Our target is receptor-like protein 12 isoform X1 from Rhizophora mucronata, possibly just one domain of it: MEVLDLYWNNFQNNILLSLGEITSLRSLNLSSNNFKGSFPVEELKALEHLETLDVSSNDFSDPPKVQDFKSWKNLIILNLEGNVFNNNILPFVSTLTSLKTLNLGWNNLGASVSAIGIVIL

Our starting binder is a nanobody: DVQLVESGGGLVQAGGSLGLSCAASGTISDIYKMGWYRQAPGKQREMVATSRSDGIINYADSAKGRFTISRDNAKNTVYLQMNSLKPEDTAVYYCNYRLENRGRFVGRYWGQGTQVTVSS

Predicted complex (target, then binder):
Amino acid sequence: MEVLDLYWNNFQNNILLSLGEITSLRSLNLSSNNFKGSFPVEELKALEHLETLDVSSNDFSDPPKVQDFKSWKNLIILNLEGNVFNNNILPFVSTLTSLKTLNLGWNNLGASVSAIGIVIL
Amino acid sequence: DVQLVESGGGLVQAGGSLGLSCAASGTISDIYKMGWYRQAPGKQREMVATSRSDGIINYADSAKGRFTISRDNAKNTVYLQMNSLKPEDTAVYYCNYRLENRGRFVGRYWGQGTQVTVSS
């Protein structure tokens, strides 16, 4: 399984470890669920082939607790739109060396949220 | 744009009840999720109750059996009835709308919050 789309469900953090076991995943869409807390690096770090991750429209608020993250070498697209992140997510994002598209719109980054949040790196 | 106005917060004794309401303006989407969230000092914001346009309702474990979410679609209004209140329910309560269009995220809107204080 290389593509898993779980858009518009009622999933909570308790499924994240199980999703991290599907190591063949290249594209994971978790948009519009009930995830919260820290961005789920510990749960999903084994997804070494991941190219696209969408966690938009959830309740994530905190950066991952991992200080030395080296996975996701193939991640090109990361959608964090519509969560409750503040500026402390930015150091983690900077560790994603292959990232080309980042969406941080509709978060708590210190400015009024509008539709513009896509960054080409 | 969508604007949200919460009302109904205040001070109440432990064991008491309080009703919150949230009126939305400018909403045109047929697919949406409305919810109540709360944040106590020094804690993360947590979901309390959510109501989806397809009829699915969820409660946090801390709210189950004591709180009831309901909605009046004609008024674009969501309610939270809180019974058997405890001091640990003290928080700022936020209304939230998540709007989708043709299977895509459109926007997430928060109210300014209403304070609920439960004294022992």

We number each chain sequentially. Every structure and outcome here is computed, and none comes from a binding measurement.

The site is mostly loops. The target offers aromatic rings at Tyr7, Trp8 and Trp106, polar side chains such as Asn10, Asn34 and Ser57, an acidic Asp59 and a hydrophobic Val84. The nanobody meets them with all three CDR loops and part of its framework. Each step swaps binder residues in the best design so far, our baseline.

We begin with phenylalanine in place of Tyr32, threonine in place of Ile56 and methionine in place of Arg104. Versus the baseline, this variant is predicted to bind far worse. Ile56 rests against the target's Asn10, while the other two only graze its Trp8 and Tyr7. No reliable pose emerges afterward, so the cause stays open.

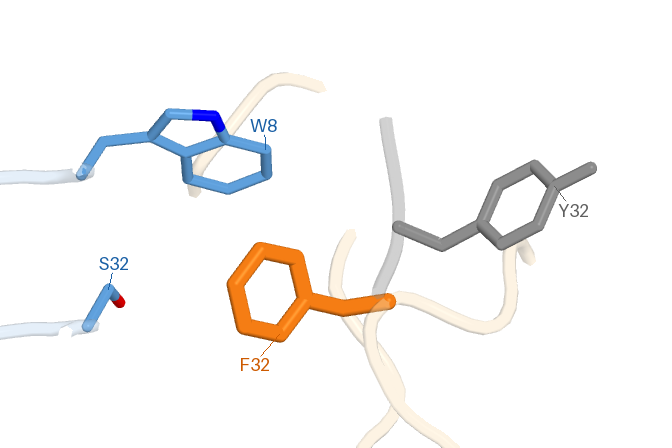
Phenylalanine in place of Tyr32, with the old side chain gray, the new one orange, and target Trp8 and Ser32 blue. In every panel, a dashed line is a polar contact in that particular model; a bond that most other predictions lack is treated as absent in the text.

Next come tryptophan in place of Arg52, glutamine in place of Asn58 and phenylalanine in place of Gly103. Put simply, the binder is expected to stick about as before. Position 52 moves from target Trp8 and Asn9 to Asn33 and Asn34, and glutamine bonds to target Asn34 instead of Asn10. Binder Asn101 takes over the backbone bond to target Tyr7. These trades may cancel out, and we keep the baseline.

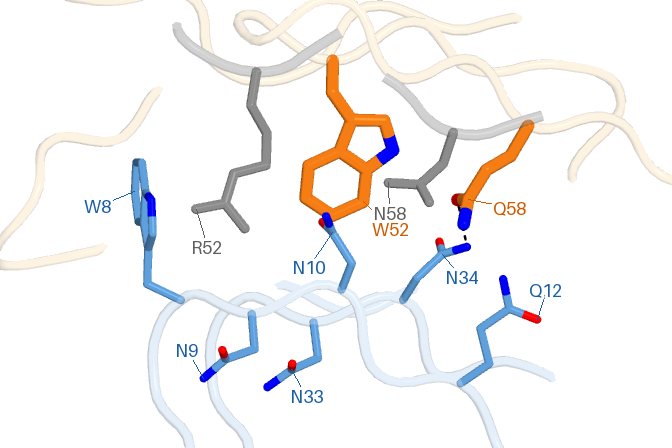
Tryptophan in place of Arg52 and glutamine in place of Asn58, with target Trp8, Asn10, Asn33 and Asn34.

Now take aspartate in place of Gly103 and lysine in place of Arg108. The predicted binding outlook is negative. Arg108 pairs with target Asp59 and hydrogen-bonds to the target backbone at Asn58 and Gly82. Lysine keeps the charge but lacks arginine's broad bonding head. With no dependable pose, though, we can't separate that from the change at 103.

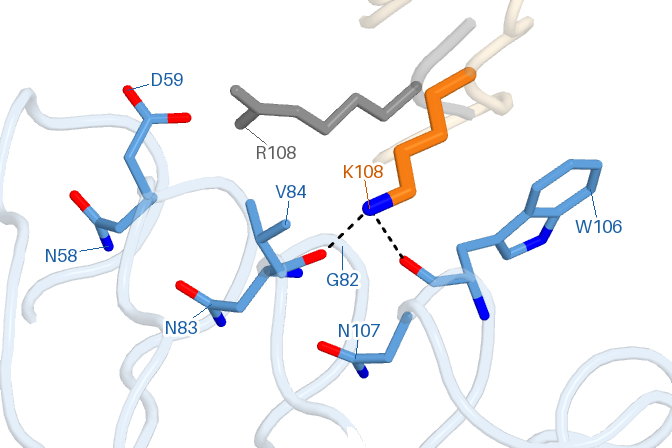
Lysine in place of Arg108, with target Asn58, Asp59 and Gly82.

This step puts asparagine in place of Ile31, tyrosine in place of Glu100 and histidine in place of Arg104. Once these are in, the modelled binder holds far more tightly. Positions 31 and 100 still lie against target Trp8, tyrosine bonds to target Ser57 instead of Ser32, and histidine settles against target Tyr7. Rings plausibly suit this aromatic patch, though no swap is isolated. All three enter the baseline.

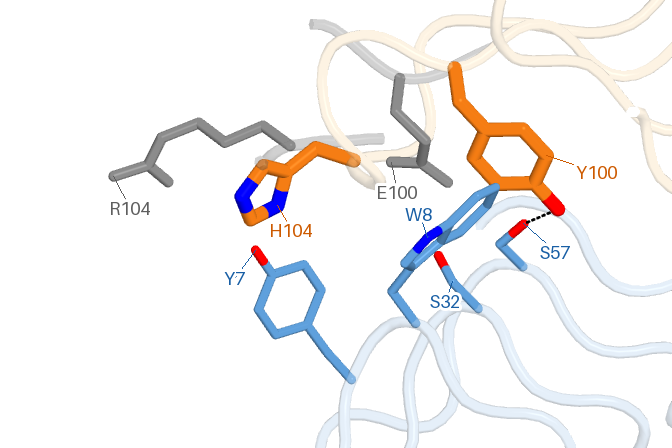
Tyrosine in place of Glu100 and histidine in place of Arg104, with target Tyr7, Trp8, Ser32 and Ser57.

Consider glutamate in place of Lys33, aspartate in place of Arg98 and leucine in place of Phe105. Against the new baseline, predicted binding is far worse. Lys33 and Arg98 both form salt bridges with target Asp59, which two acids would probably repel. Leucine also removes the ring lying against target Trp106. There is no trustworthy pose to check either idea.

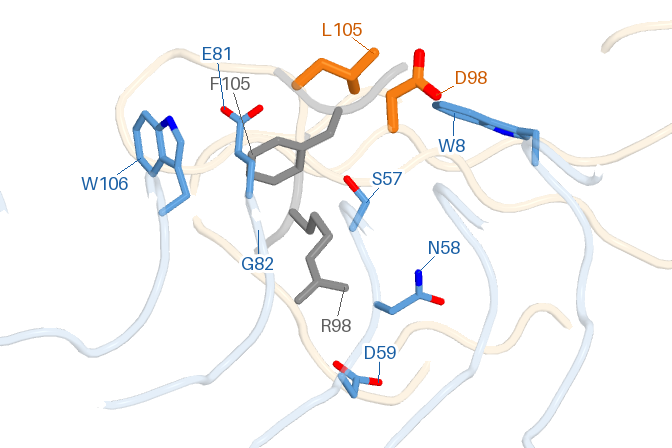
Leucine in place of Phe105 and aspartate in place of Arg98, with target Ser57, Asp59 and Trp106.

Then we have aspartate in place of each of Gly55, Asn58 and Tyr100. In short, the binder is predicted to stick much less tightly. Position 58 loses its bond to the backbone of target Asn34. Asp100 still reaches target Trp8 and Ser57, but without a ring, and position 55 has no lasting contact either way. Any of the three could contribute.

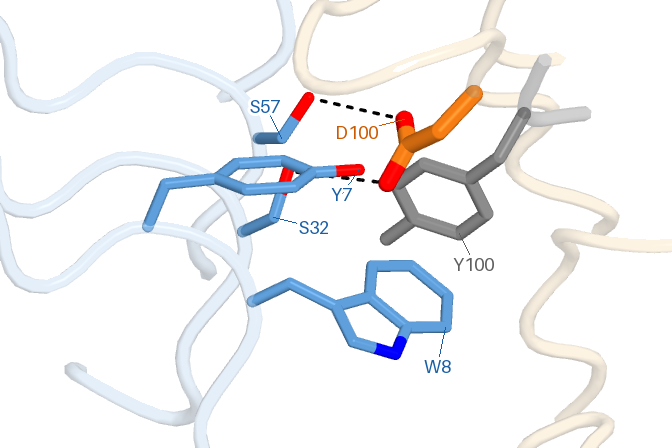
Aspartate in place of Tyr100, with target Trp8, Ser32 and Ser57.

What about leucine in place of Asn58, with serine in place of both Gly103 and Val106? The computed outlook is strongly negative. Leucine cannot reproduce asparagine's side-chain bond to target Asn34, and serine might disturb glycine's backbone bond to target Ser32. Both are guesses, since the variant can't be placed with confidence.

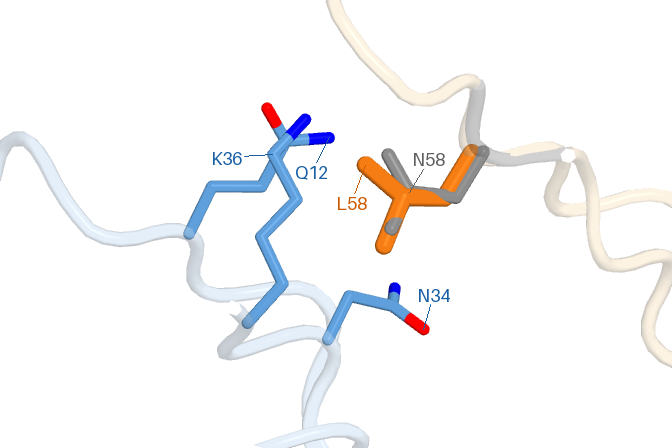
Leucine in place of Asn58, laid onto the earlier design's pose, with target Gln12, Asn34 and Lys36.

Here are tyrosine in place of Arg52, phenylalanine in place of Tyr59 and aspartate in place of Gly103. With these made, the binder is expected to hold far more loosely. Tyr52 bonds to target Asn10 and Asn34, and Asp103 meets target Tyr7, but the pose shifts. Position 59 lets go of target Lys36, and binder Lys33 loses its salt bridge. New local contacts may not repay losses elsewhere.

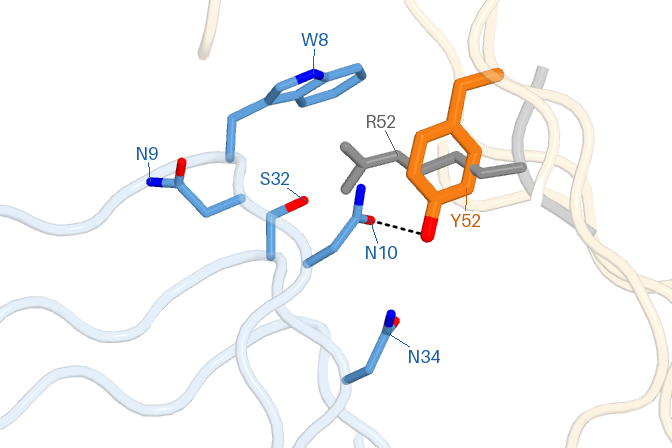
Tyrosine in place of Arg52, with target Trp8, Asn9, Asn10 and Asn34.

Now try asparagine in place of Ile56. Versus the baseline, it is predicted to bind better. Isoleucine merely leans on target Asn10. Asparagine keeps that contact and hydrogen-bonds to target Asn10 and Asn34, while binder Arg52 gains a bond to the same Asn10. An amide, both donor and acceptor, seems to suit these neighboring amides. We carry it forward.

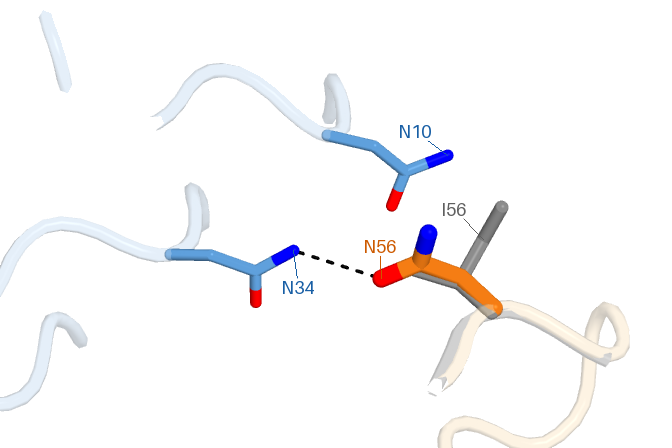
Asparagine in place of Ile56, with target Asn10 and Asn34.

Next door, we put aspartate in place of Gly55. Put simply, the modelled binder sticks much less tightly. Neither residue steadily touches the target, yet binder Lys33, Gly103 and His104 lose contacts with target Asn34, Ser32 and Tyr7. Local contacts don't explain this; perhaps the loop needs glycine's backbone freedom.

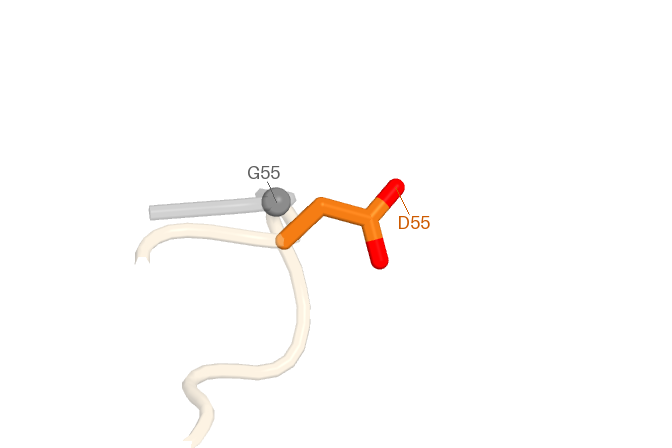
Aspartate in place of Gly55, with no target residue near enough to draw.

Another step brings glutamate in place of Asp54, methionine in place of Asn58 and alanine in place of Gly103. The predicted outlook is very unfavorable. All three find something to rest against, but position 58 loses its hydrogen bond to target Gln12, and 103 its bond to target Ser32. Binder Lys33's salt bridge goes too. Added packing apparently fails to replace these polar links.

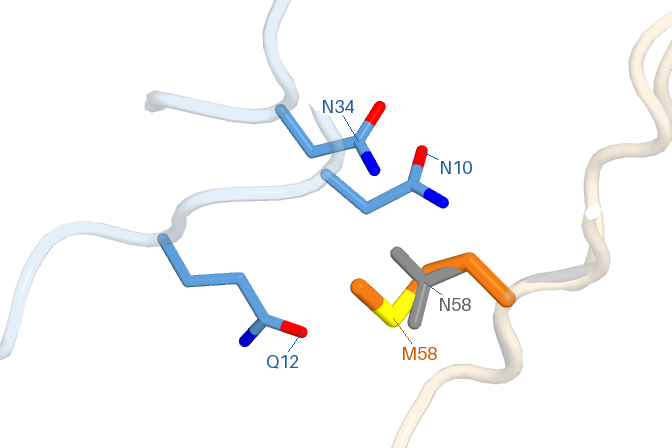
Methionine in place of Asn58, with the old binder laid onto the new pose beside target Asn10, Gln12 and Asn34.

Take histidine in place of Arg52. Once it is in, the computed hold is far looser. Histidine still lies against target Trp8, but drops arginine's bonds to target Asn10 and the backbone of Asn9 and Ser32. It probably lacks the reach, and unlike the earlier tryptophan it finds no alternative partners.

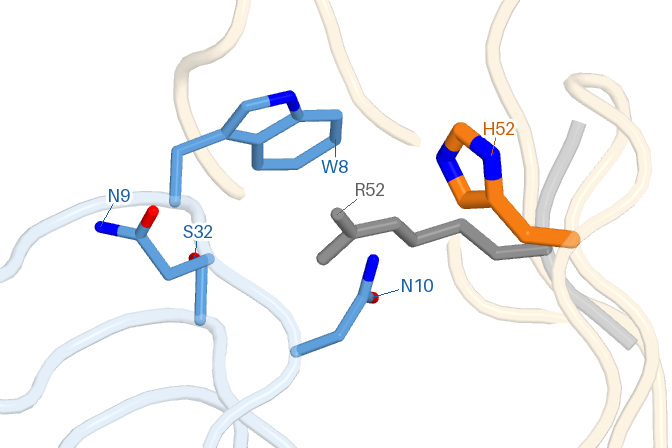
Histidine in place of Arg52, with target Trp8, Asn9, Asn10 and Ser32.

Now we combine aspartate in place of Gly55, leucine in place of Arg98 and tryptophan in place of Tyr109. This is predicted to bind about as well as the baseline, which stays. Leucine keeps touching target Ser57 but gives up arginine's hydrogen bonds and salt bridge, while tryptophan reaches target Trp106. Since Asp55 alone is costly, the other two may be offsetting it.

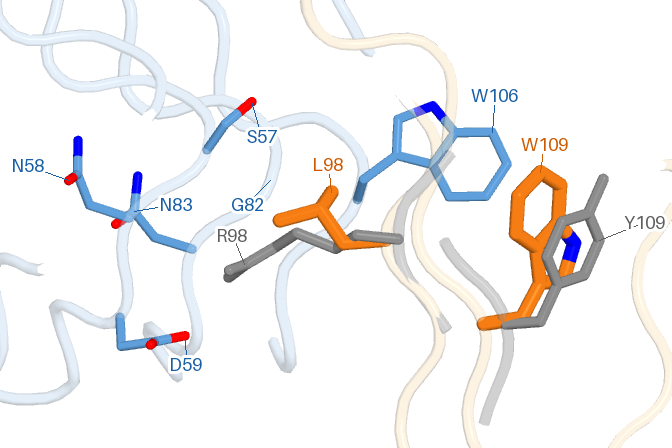
Leucine in place of Arg98 and tryptophan in place of Tyr109, with target Ser57, Asp59 and Trp106.

Then come histidine in place of Arg98 and asparagine in place of Val106. In plain terms, we expect the binder to stick far less tightly. Histidine bonds to target Ser57 but loses the bridge to Asp59, and position 106 stops grazing target Trp106. Leucine loses that bridge too, so charge alone is an unlikely explanation; histidine's shape or the other swap may matter.

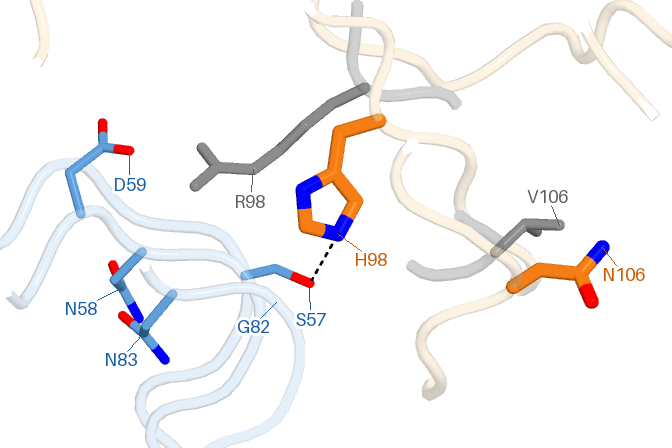
Histidine in place of Arg98 and asparagine in place of Val106, with target Ser57, Asp59 and Gly82.

Consider isoleucine in place of Asn56 and arginine in place of Phe105. The modelled outlook is strongly negative. Isoleucine undoes the earlier hydrogen bonds. Phenylalanine nestles against target Ser57, Glu81, Gly82 and Trp106, whereas arginine finds no stable partner, and the pose shifts. Both swaps probably cost something.

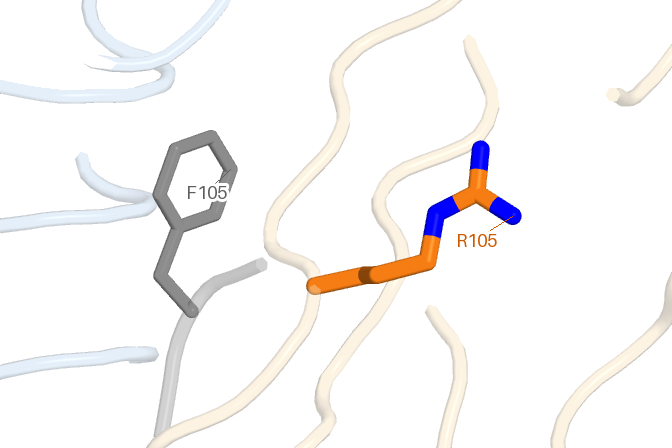
Arginine in place of Phe105, with the old binder laid onto the new pose and no target residue near enough to draw.

What about tyrosine in place of Gly103? With that swap, the binder is predicted to hold more loosely. The ring meets target Tyr7 and Trp8, but the backbone bond to target Ser32 disappears, binder His104 leaves Tyr7, and binder Lys33 loses its salt bridge. The added bulk seems to displace useful contacts.

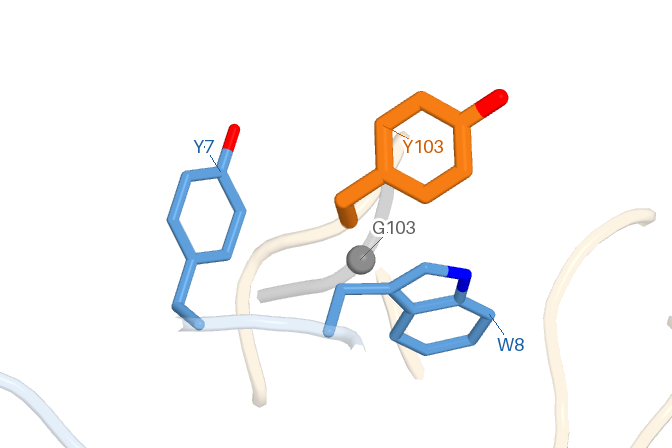
Tyrosine in place of Gly103, with target Tyr7 and Trp8.

Now take leucine in place of Arg98 and tryptophan in place of Tyr109. Versus the baseline, the pair is predicted to bind better. Leucine rests on target Ser57, and tryptophan lies against target Trp106, where the baseline's tyrosine has no steady contact. Binder Lys33 and Arg108 pair with target Asp59, which may make Arg98 dispensable. We keep both swaps, without knowing how they share the credit.

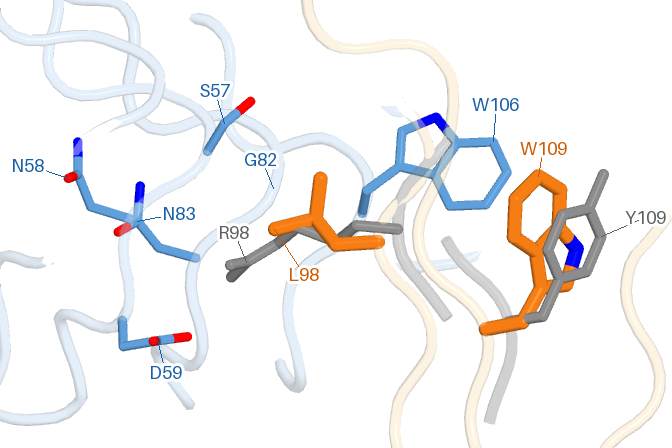
Leucine in place of Arg98 and tryptophan in place of Tyr109, with target Ser57, Asp59 and Trp106.

That gives our best design, predicted to bind far better than the start, carrying Asn31, Asn56, Leu98, Tyr100, His104 and Trp109: DVQLVESGGGLVQAGGSLGLSCAASGTISDNYKMGWYRQAPGKQREMVATSRSDGNINYADSAKGRFTISRDNAKNTVYLQMNSLKPEDTAVYYCNYLLYNRGHFVGRWWGQGTQVTVSS

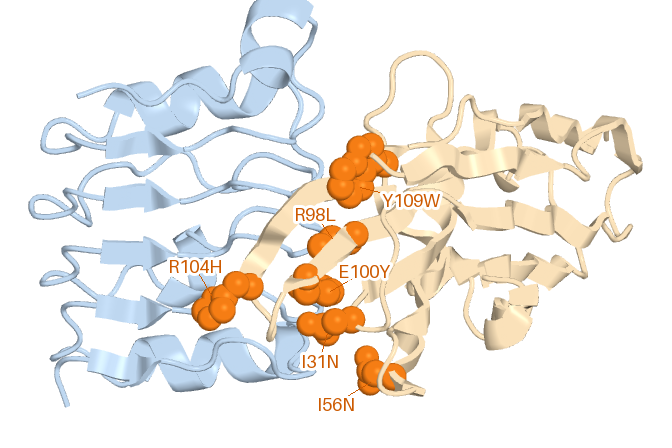
The whole final complex, target pale blue and binder pale orange, with side chains that differ from the start as orange spheres.

So what does this target want? The predictions favor rings against its rings: binder Tyr100 on target Trp8, His104 on Tyr7, and Phe105 and Trp109 on Trp106, although those positions only ever change in combinations. They favor hydrogen-bonding side chains, the binder's Arg52, Asn56 and Asn58, facing the target's Asn10 and Asn34. Around target Asp59, they keep the binder's positive Lys33 and Arg108 and its Tyr37, with leucine acceptable at 98, while framework Tyr37, Arg45 and Trp110 cover target Val84.

They argue most directly against aspartate at binder position 55, histidine at 52 and tyrosine at 103. More tentatively, they discourage acids facing target Asp59 and hydrophobic side chains at binder position 58. And they favor leaving the binder's glycines at 55 and 103 alone, even where a larger residue could touch more of the target.